# Mutating a minibinder against DNA-binding protein HB1

The site on DNA-binding protein HB1 from Propionibacteriaceae poses a mixed chemical problem. Its strands and loops are rich in positively charged arginine and lysine, with proline, methionine and isoleucine among them. A binder has to accommodate flexible charged groups and nonpolar patches on the same surface. The structures and binding effects described here are computed, and none is measured.

Target sequence, possibly one domain of the protein: MTKSELIKAIAKEASLTETQANEAVKALTDVITTALVNGEKVQLPGLLTAESVERPARNGRNPRTGESMTIPAHKAVKISASSTLKKAVSE

Starting binder, 90 residues: SSEAKERAKKTLEVVFSTFIKIAFNWINSDPKLSGLSQKEKNKIAAEFLEANKPIVMDDAMLDLKDQGLSMSPEEIEAMLERVMRALAAQ

Structure prediction before any mutation:
Amino acid sequence: MTKSELIKAIAKEASLTETQANEAVKALTDVITTALVNGEKVQLPGLLTAESVERPARNGRNPRTGESMTIPAHKAVKISASSTLKKAVSE
Amino acid sequence: SSEAKERAKKTLEVVFSTFIKIAFNWINSDPKLSGLSQKEKNKIAAEFLEANKPIVMDDAMLDLKDQGLSMSPEEIEAMLERVMRALAAQ
């Protein structure tokens, strides 16, 4: 199922125009992105949880000097399916 | 299928993004390196990825796992080699 097919299905199920459904999906993306950037966890019960996680700083090697150096921490995104969704798919 | 192709594309994007992020976060955090040209930074990024291959591969596997994706270590290493080659070709 492509994004376009998903938007059509949402419009039909929610009694929206395709334009309205597309705007809702775009707003969902923007709202979730902003929340994760601000360190907020997003929970969609029955569907998924999204959160920002951090990879810690670690010791690595400086390629120019050969000496030990600290590889900086970086943030990553974690997305977890709800247990309800996992069970529905596996049955 | 269309879904399998989209999942494969996202998987590659995660791995690529991880390698680029780690290398350039280091480069841009060092005052001696952050002022260099993009061409010089790309060369140093390729050298950094080679020198720290086990670490950056582990991060890629963790970033994939956190998004419910997976890729074999062999495929991740092949992508790393491709990224290093592309950076060095600048």

At the start, the binder meets the target mainly through its first two helices. Binder W26 and F48 lie against target P63 and M69, while binder D59, D63 and D66 pair with target R58 or R55. Each step is made on the best design so far and compared with it.

## Step 1: K39R

With K39R, the binder is predicted to hold the target just as firmly. Binder position 39, in helix 2, makes no lasting target contact as lysine or arginine, and the positive charge is preserved. K39 stays.

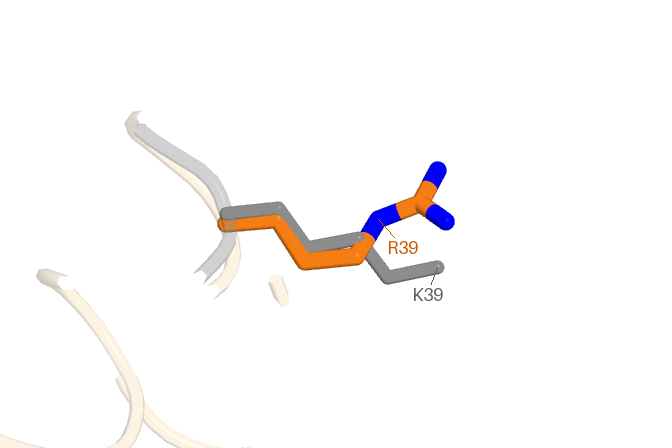
Close-up of K39R, with the old side chain gray and the new one orange; target residues, blue in these close-ups, are too distant to appear here. Throughout, dashed lines are the polar contacts of just the one model drawn; the description keeps to bonds found in a majority of the models.

## Step 2: D58E

Given D58E, the model expects essentially unaltered binding. The mutation lengthens an acidic side chain in binder helix 2, but neither form finds a steady partner on the target. It is not carried forward.

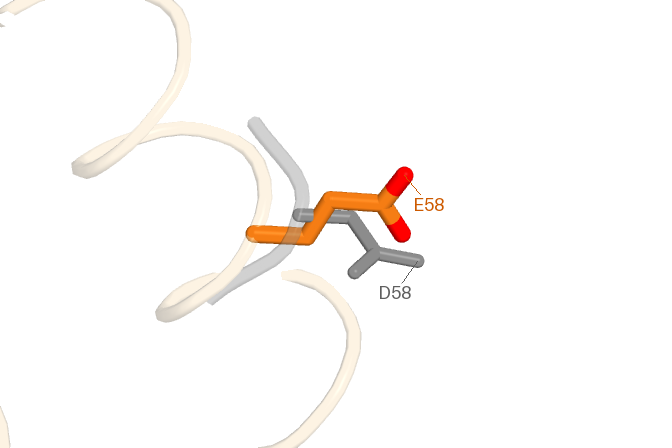
Close-up of D58E, with no target residue near enough to draw.

## Step 3: S34A

S34A leaves predicted binding about where it was. It removes a hydroxyl from a binder loop position that does not engage the target before or after. Neighboring binder L33 loses contact with target R64, apparently at little cost. S34 stays.

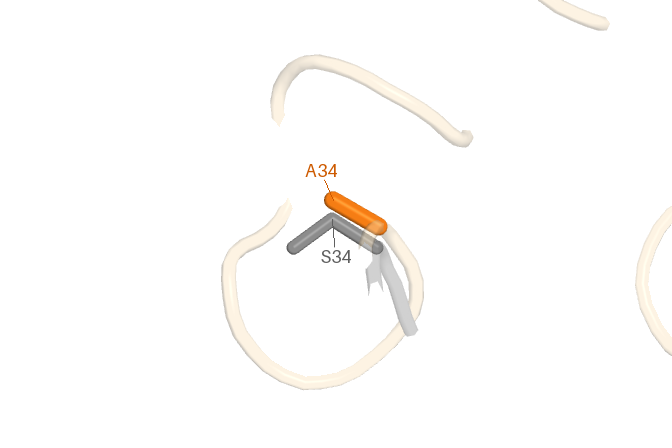
Close-up of S34A, with no target residue within drawing range.

## Step 4: E3D

With E3D, the modelled hold on the target is about as firm. Binder E3, in helix 1, hydrogen-bonds to the backbone of target M1, whereas the shorter aspartate only grazes that residue. The bond therefore seems to contribute little. E3 stays.

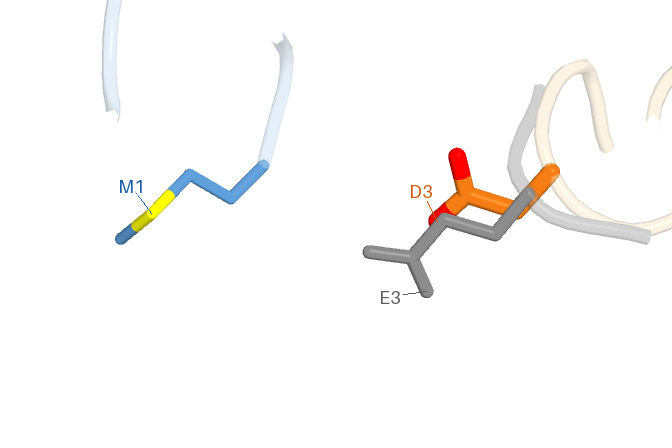
Close-up of E3D with target M1.

## Step 5: K21E

Given K21E, the model expects improved binding. Binder K21, in helix 1, rests against target H74 and hydrogen-bonds to the backbone of target K75. Glutamate keeps no steady contact, but the surrounding interface rearranges. Binder T18 and F19 now meet target H74, and binder I22 reaches target P72. Binder L33 leaves target R64, and binder N52 and I55 leave target I71.

The gain may come from this repacking, or from replacing a positive charge with a negative one near a basic target. This step cannot separate the two. K21E is carried forward.

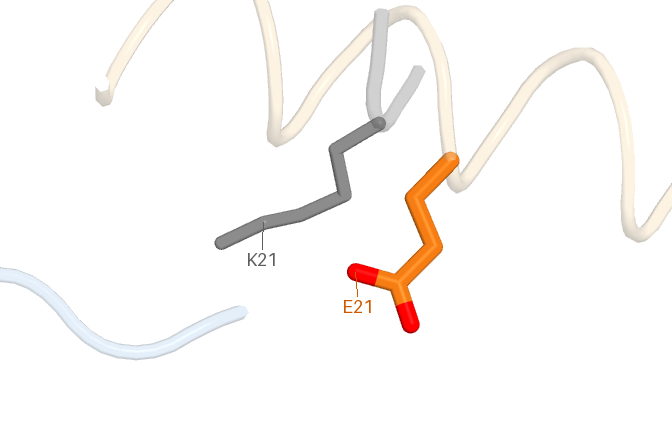
Close-up of K21E, with the old binder overlaid on the new pose and no target residue near enough to draw.

## Step 6: E47D

E47D, placed in the best design so far, hardly moves predicted binding. Binder position 47, in helix 2, lies against target P63 with either acid, so the extra length of glutamate appears unnecessary. Binder L33 regains contact with target R64 without evident benefit. E47 stays.

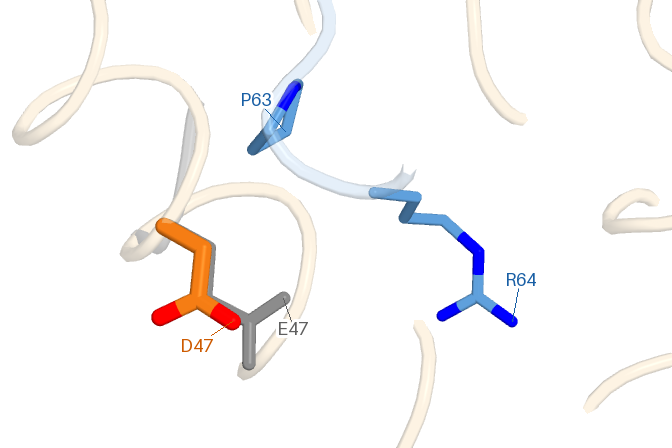
Close-up of E47D with target P63 and R64.

## Step 7: E47L

With E47L, the binder is predicted to grip about as firmly. Leucine takes over the contact with target P63. Its nonpolar side chain is a reasonable partner for a proline ring, yet it offers no advantage, and the lost charge is not missed. E47 stays.

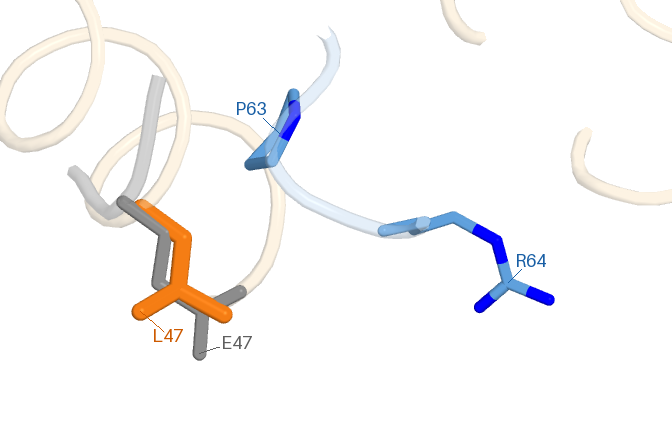
Close-up of E47L beside target P63 and R64.

## Step 8: D63N

Given D63N, the model expects greatly diminished binding. Binder D63, in helix 2, forms a salt bridge with R55 on a target strand. Asparagine is similar in size and still hydrogen-bonds to R55, but it is neutral, which suggests that the charge matters.

Packing also shifts: binder T18 and F19 leave target H74, binder I22 moves off target P72, and binder I22 and I55 meet target I71. D63 stays.

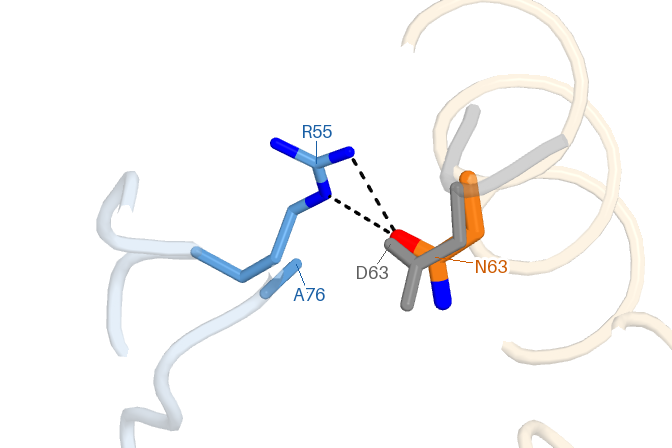
Close-up of D63N with target R55 and A76.

## Step 9: N52L

N52L shifts predicted binding unfavorably. Binder N52, in helix 2, hydrogen-bonds to the backbone of target R61. The leucine side chain cannot make that bond and settles against target M69 and I71 instead. Binder W26 loses target P63 and R64, and binder E47 also loses P63. The new nonpolar contacts apparently fail to compensate for the missing bond and the disturbed packing on the target loop. N52 stays.

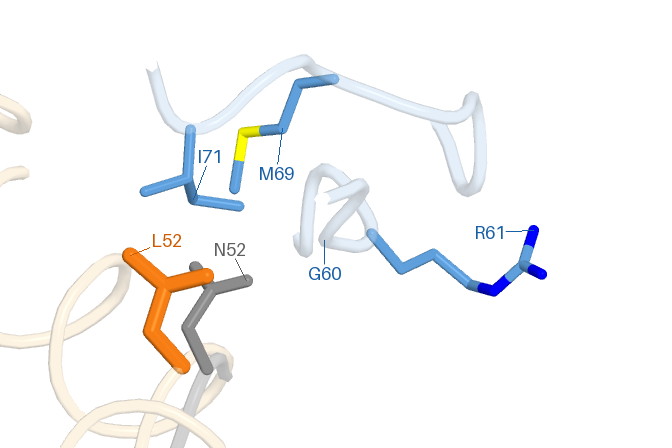
Close-up of N52L with target G60, R61, M69 and I71.

## Step 10: L62I

With L62I, the computed hold on the target is much the same. Both isomers, in binder helix 2, lie against target R55. Arginine offers a hydrocarbon stretch as well as a charge, and this contact seems to accept either branching pattern. L62 stays.

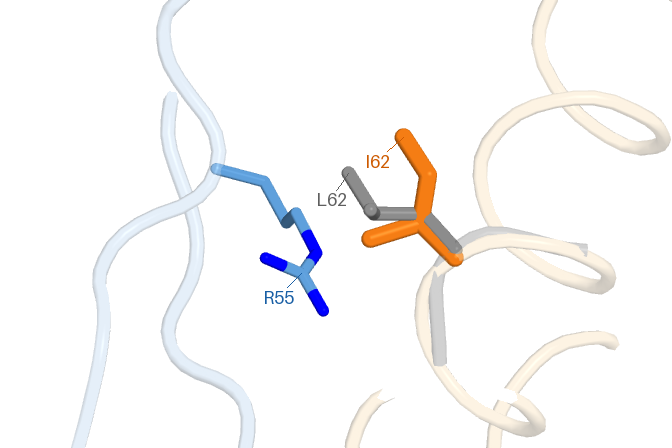
Close-up of L62I with target R55.

## Step 11: E47W

Given E47W, the model expects no appreciable change in binding. Tryptophan meets target P63, as glutamate does. At target R64, binder L33 gains contact while binder W26 and I44 lose it. Position 47 thus appears to tolerate wide differences in size and polarity. E47 stays.

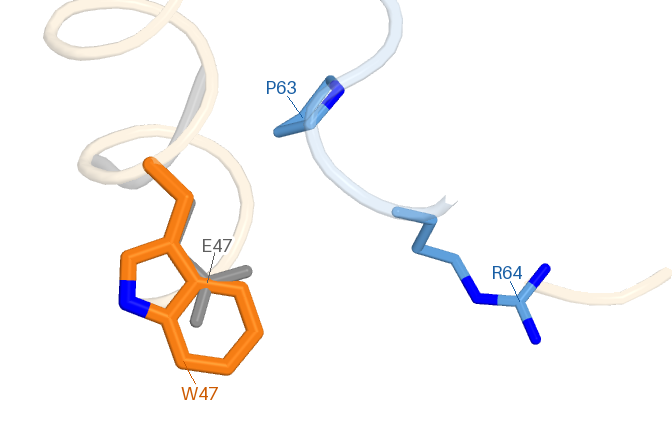
Close-up of E47W next to target P63 and R64.

## Step 12: F19H

F19H shifts predicted binding favorably. Binder F19, in helix 1, rests on target H74, while the smaller, more polar histidine only brushes target R58, I71 and H74. Binder I22 gains contact with target I71, and binder D59 loses a hydrogen bond to target H74. The smaller ring may let I22 settle better, although the contacts do not clearly explain the gain. F19H joins K21E in the best design so far.

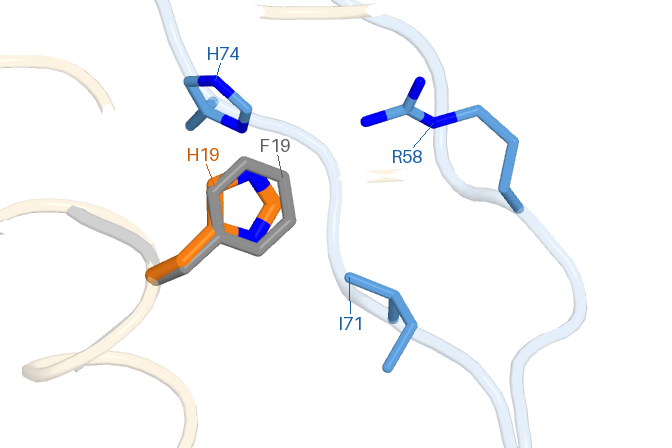
Close-up of F19H with target R58, I71 and H74.

## Step 13: N52Y

With N52Y, the binder is predicted to hold the target far less firmly. Tyrosine retains a hydrogen bond to the backbone of target R61 and adds packing against target G60 and I71. Elsewhere, binder E47 gains a salt bridge to target R64, binder I55 meets target I71, and binder D59 hydrogen-bonds to target H74. However, binder I22 leaves target I71, and binder W26 and E47 leave target P63.

A bond to R61 is evidently not sufficient. Leucine and tyrosine at position 52 both cost the same contacts with P63, suggesting that a bulkier side chain here unseats the target loop. N52 stays.

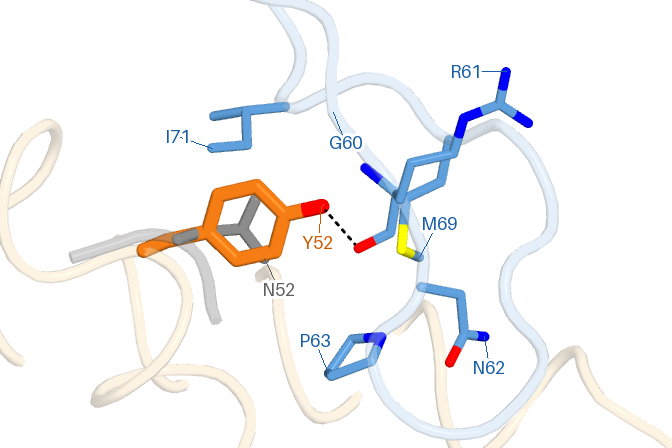
Close-up of N52Y with target G60, R61, N62, P63, M69 and I71.

## Step 14: D63E

Given D63E, the model expects diminished binding. Glutamate preserves the salt bridge with target R55, and binder I22 gains contact with target H74, but binder D66 loses its backbone-to-backbone hydrogen bond with target I79. The longer side chain may push this end of helix 2 out of position. Taken with D63N, this suggests that position 63 needs both a negative charge and a short reach. D63 stays.

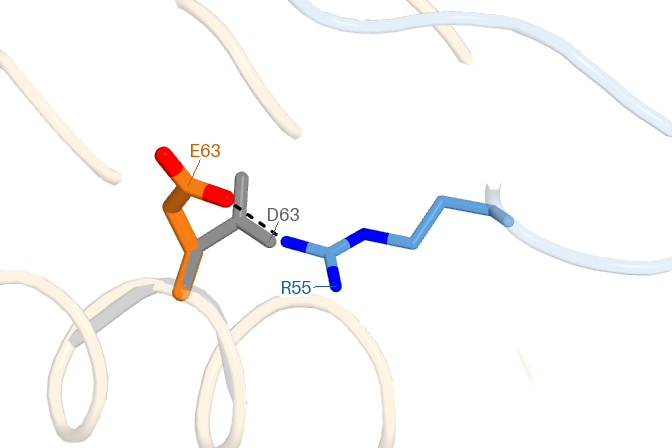
Close-up of D63E with target R55, showing the old binder overlaid on the new pose.

## Step 15: G68E

G68E moves predicted binding in a favorable direction. Binder G68, in the loop after helix 2, has no side chain and no steady target contact. Glutamate forms a salt bridge with K86 in a target helix while the other contacts hold. This added charge pair is the likely source of the gain. G68E is carried forward with F19H and K21E.

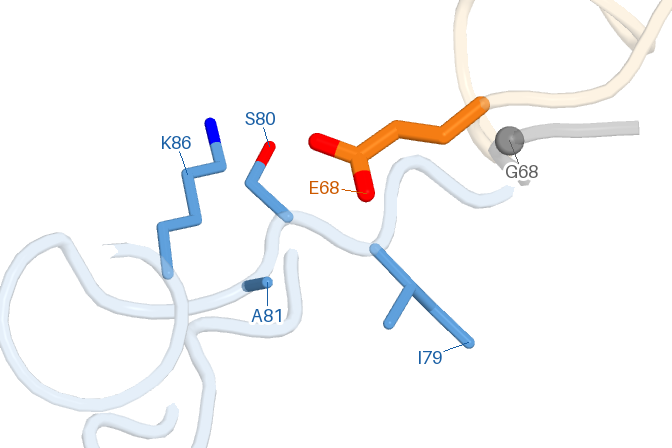
Close-up of G68E with target I79, S80, A81 and K86.

## Step 16: D66I

With D66I, the binder is predicted to hold the target far less firmly. Binder D66, in helix 2, forms a salt bridge with target R55, lies against target K78 and hydrogen-bonds backbone to backbone with target I79. Isoleucine removes the charge and puts a branched nonpolar group among basic residues, which plausibly undermines this arrangement. The model cannot place the mutant reliably on the target, so its contacts are unknown. D66 stays.

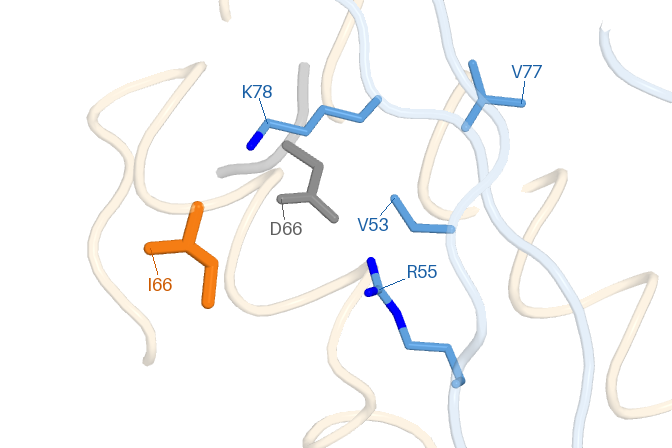
Close-up of D66I with target V53, R55, V77 and K78, showing the variant overlaid on the earlier design's pose.

## The resulting design

The best design overall carries F19H, K21E and G68E. Its predicted binding is far better than that of the starting design, and its interface is modelled with confidence.

Final sequence: SSEAKERAKKTLEVVFSTHIEIAFNWINSDPKLSGLSQKEKNKIAAEFLEANKPIVMDDAMLDLKDQELSMSPEEIEAMLERVMRALAAQ

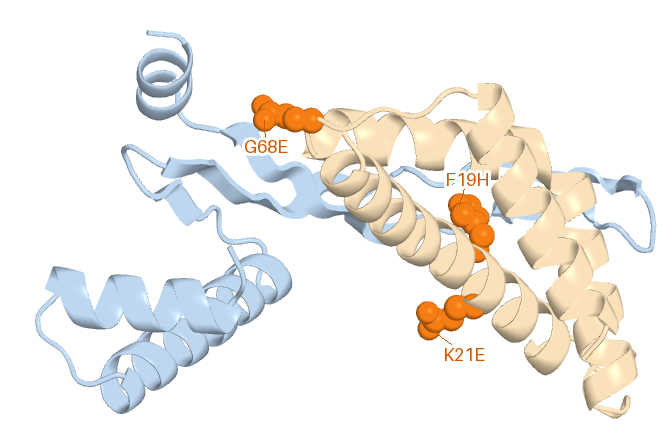
The whole final complex, with the target pale blue, the binder pale orange and the side chains that differ from the start as orange spheres.

## What this target wants from a binder

The predictions favor acidic side chains placed against the target's basic residues. Binder D63 and D66 pair with target R55, with D66 also bonding to the backbone of target I79, and binder E68 pairs with target K86. Position 63 does best as aspartate among the residues tried. Binder D59 pairs with target R58, though it is not tested by mutation.

Around the target loop, the predictions favor a compact asparagine at binder position 52, bonded to the backbone of target R61. Nearby, binder W26 and F48 cover target P63 and M69, and binder I22 lies against target I71 and P72. These aromatic and aliphatic residues appear to supply the nonpolar core, but their importance is inferred from contacts alone. In helix 1, histidine is favored over phenylalanine at 19 and glutamate over lysine at 21, although neither makes a firm target contact.

Binder position 47 accepts varied side chains, and conservative changes at 3, 34, 39, 58 and 62 make little predicted difference. The changes to avoid are neutralizing or lengthening D63, replacing D66 with a nonpolar residue such as isoleucine, and adding bulk at 52, even when that bulk makes new contacts.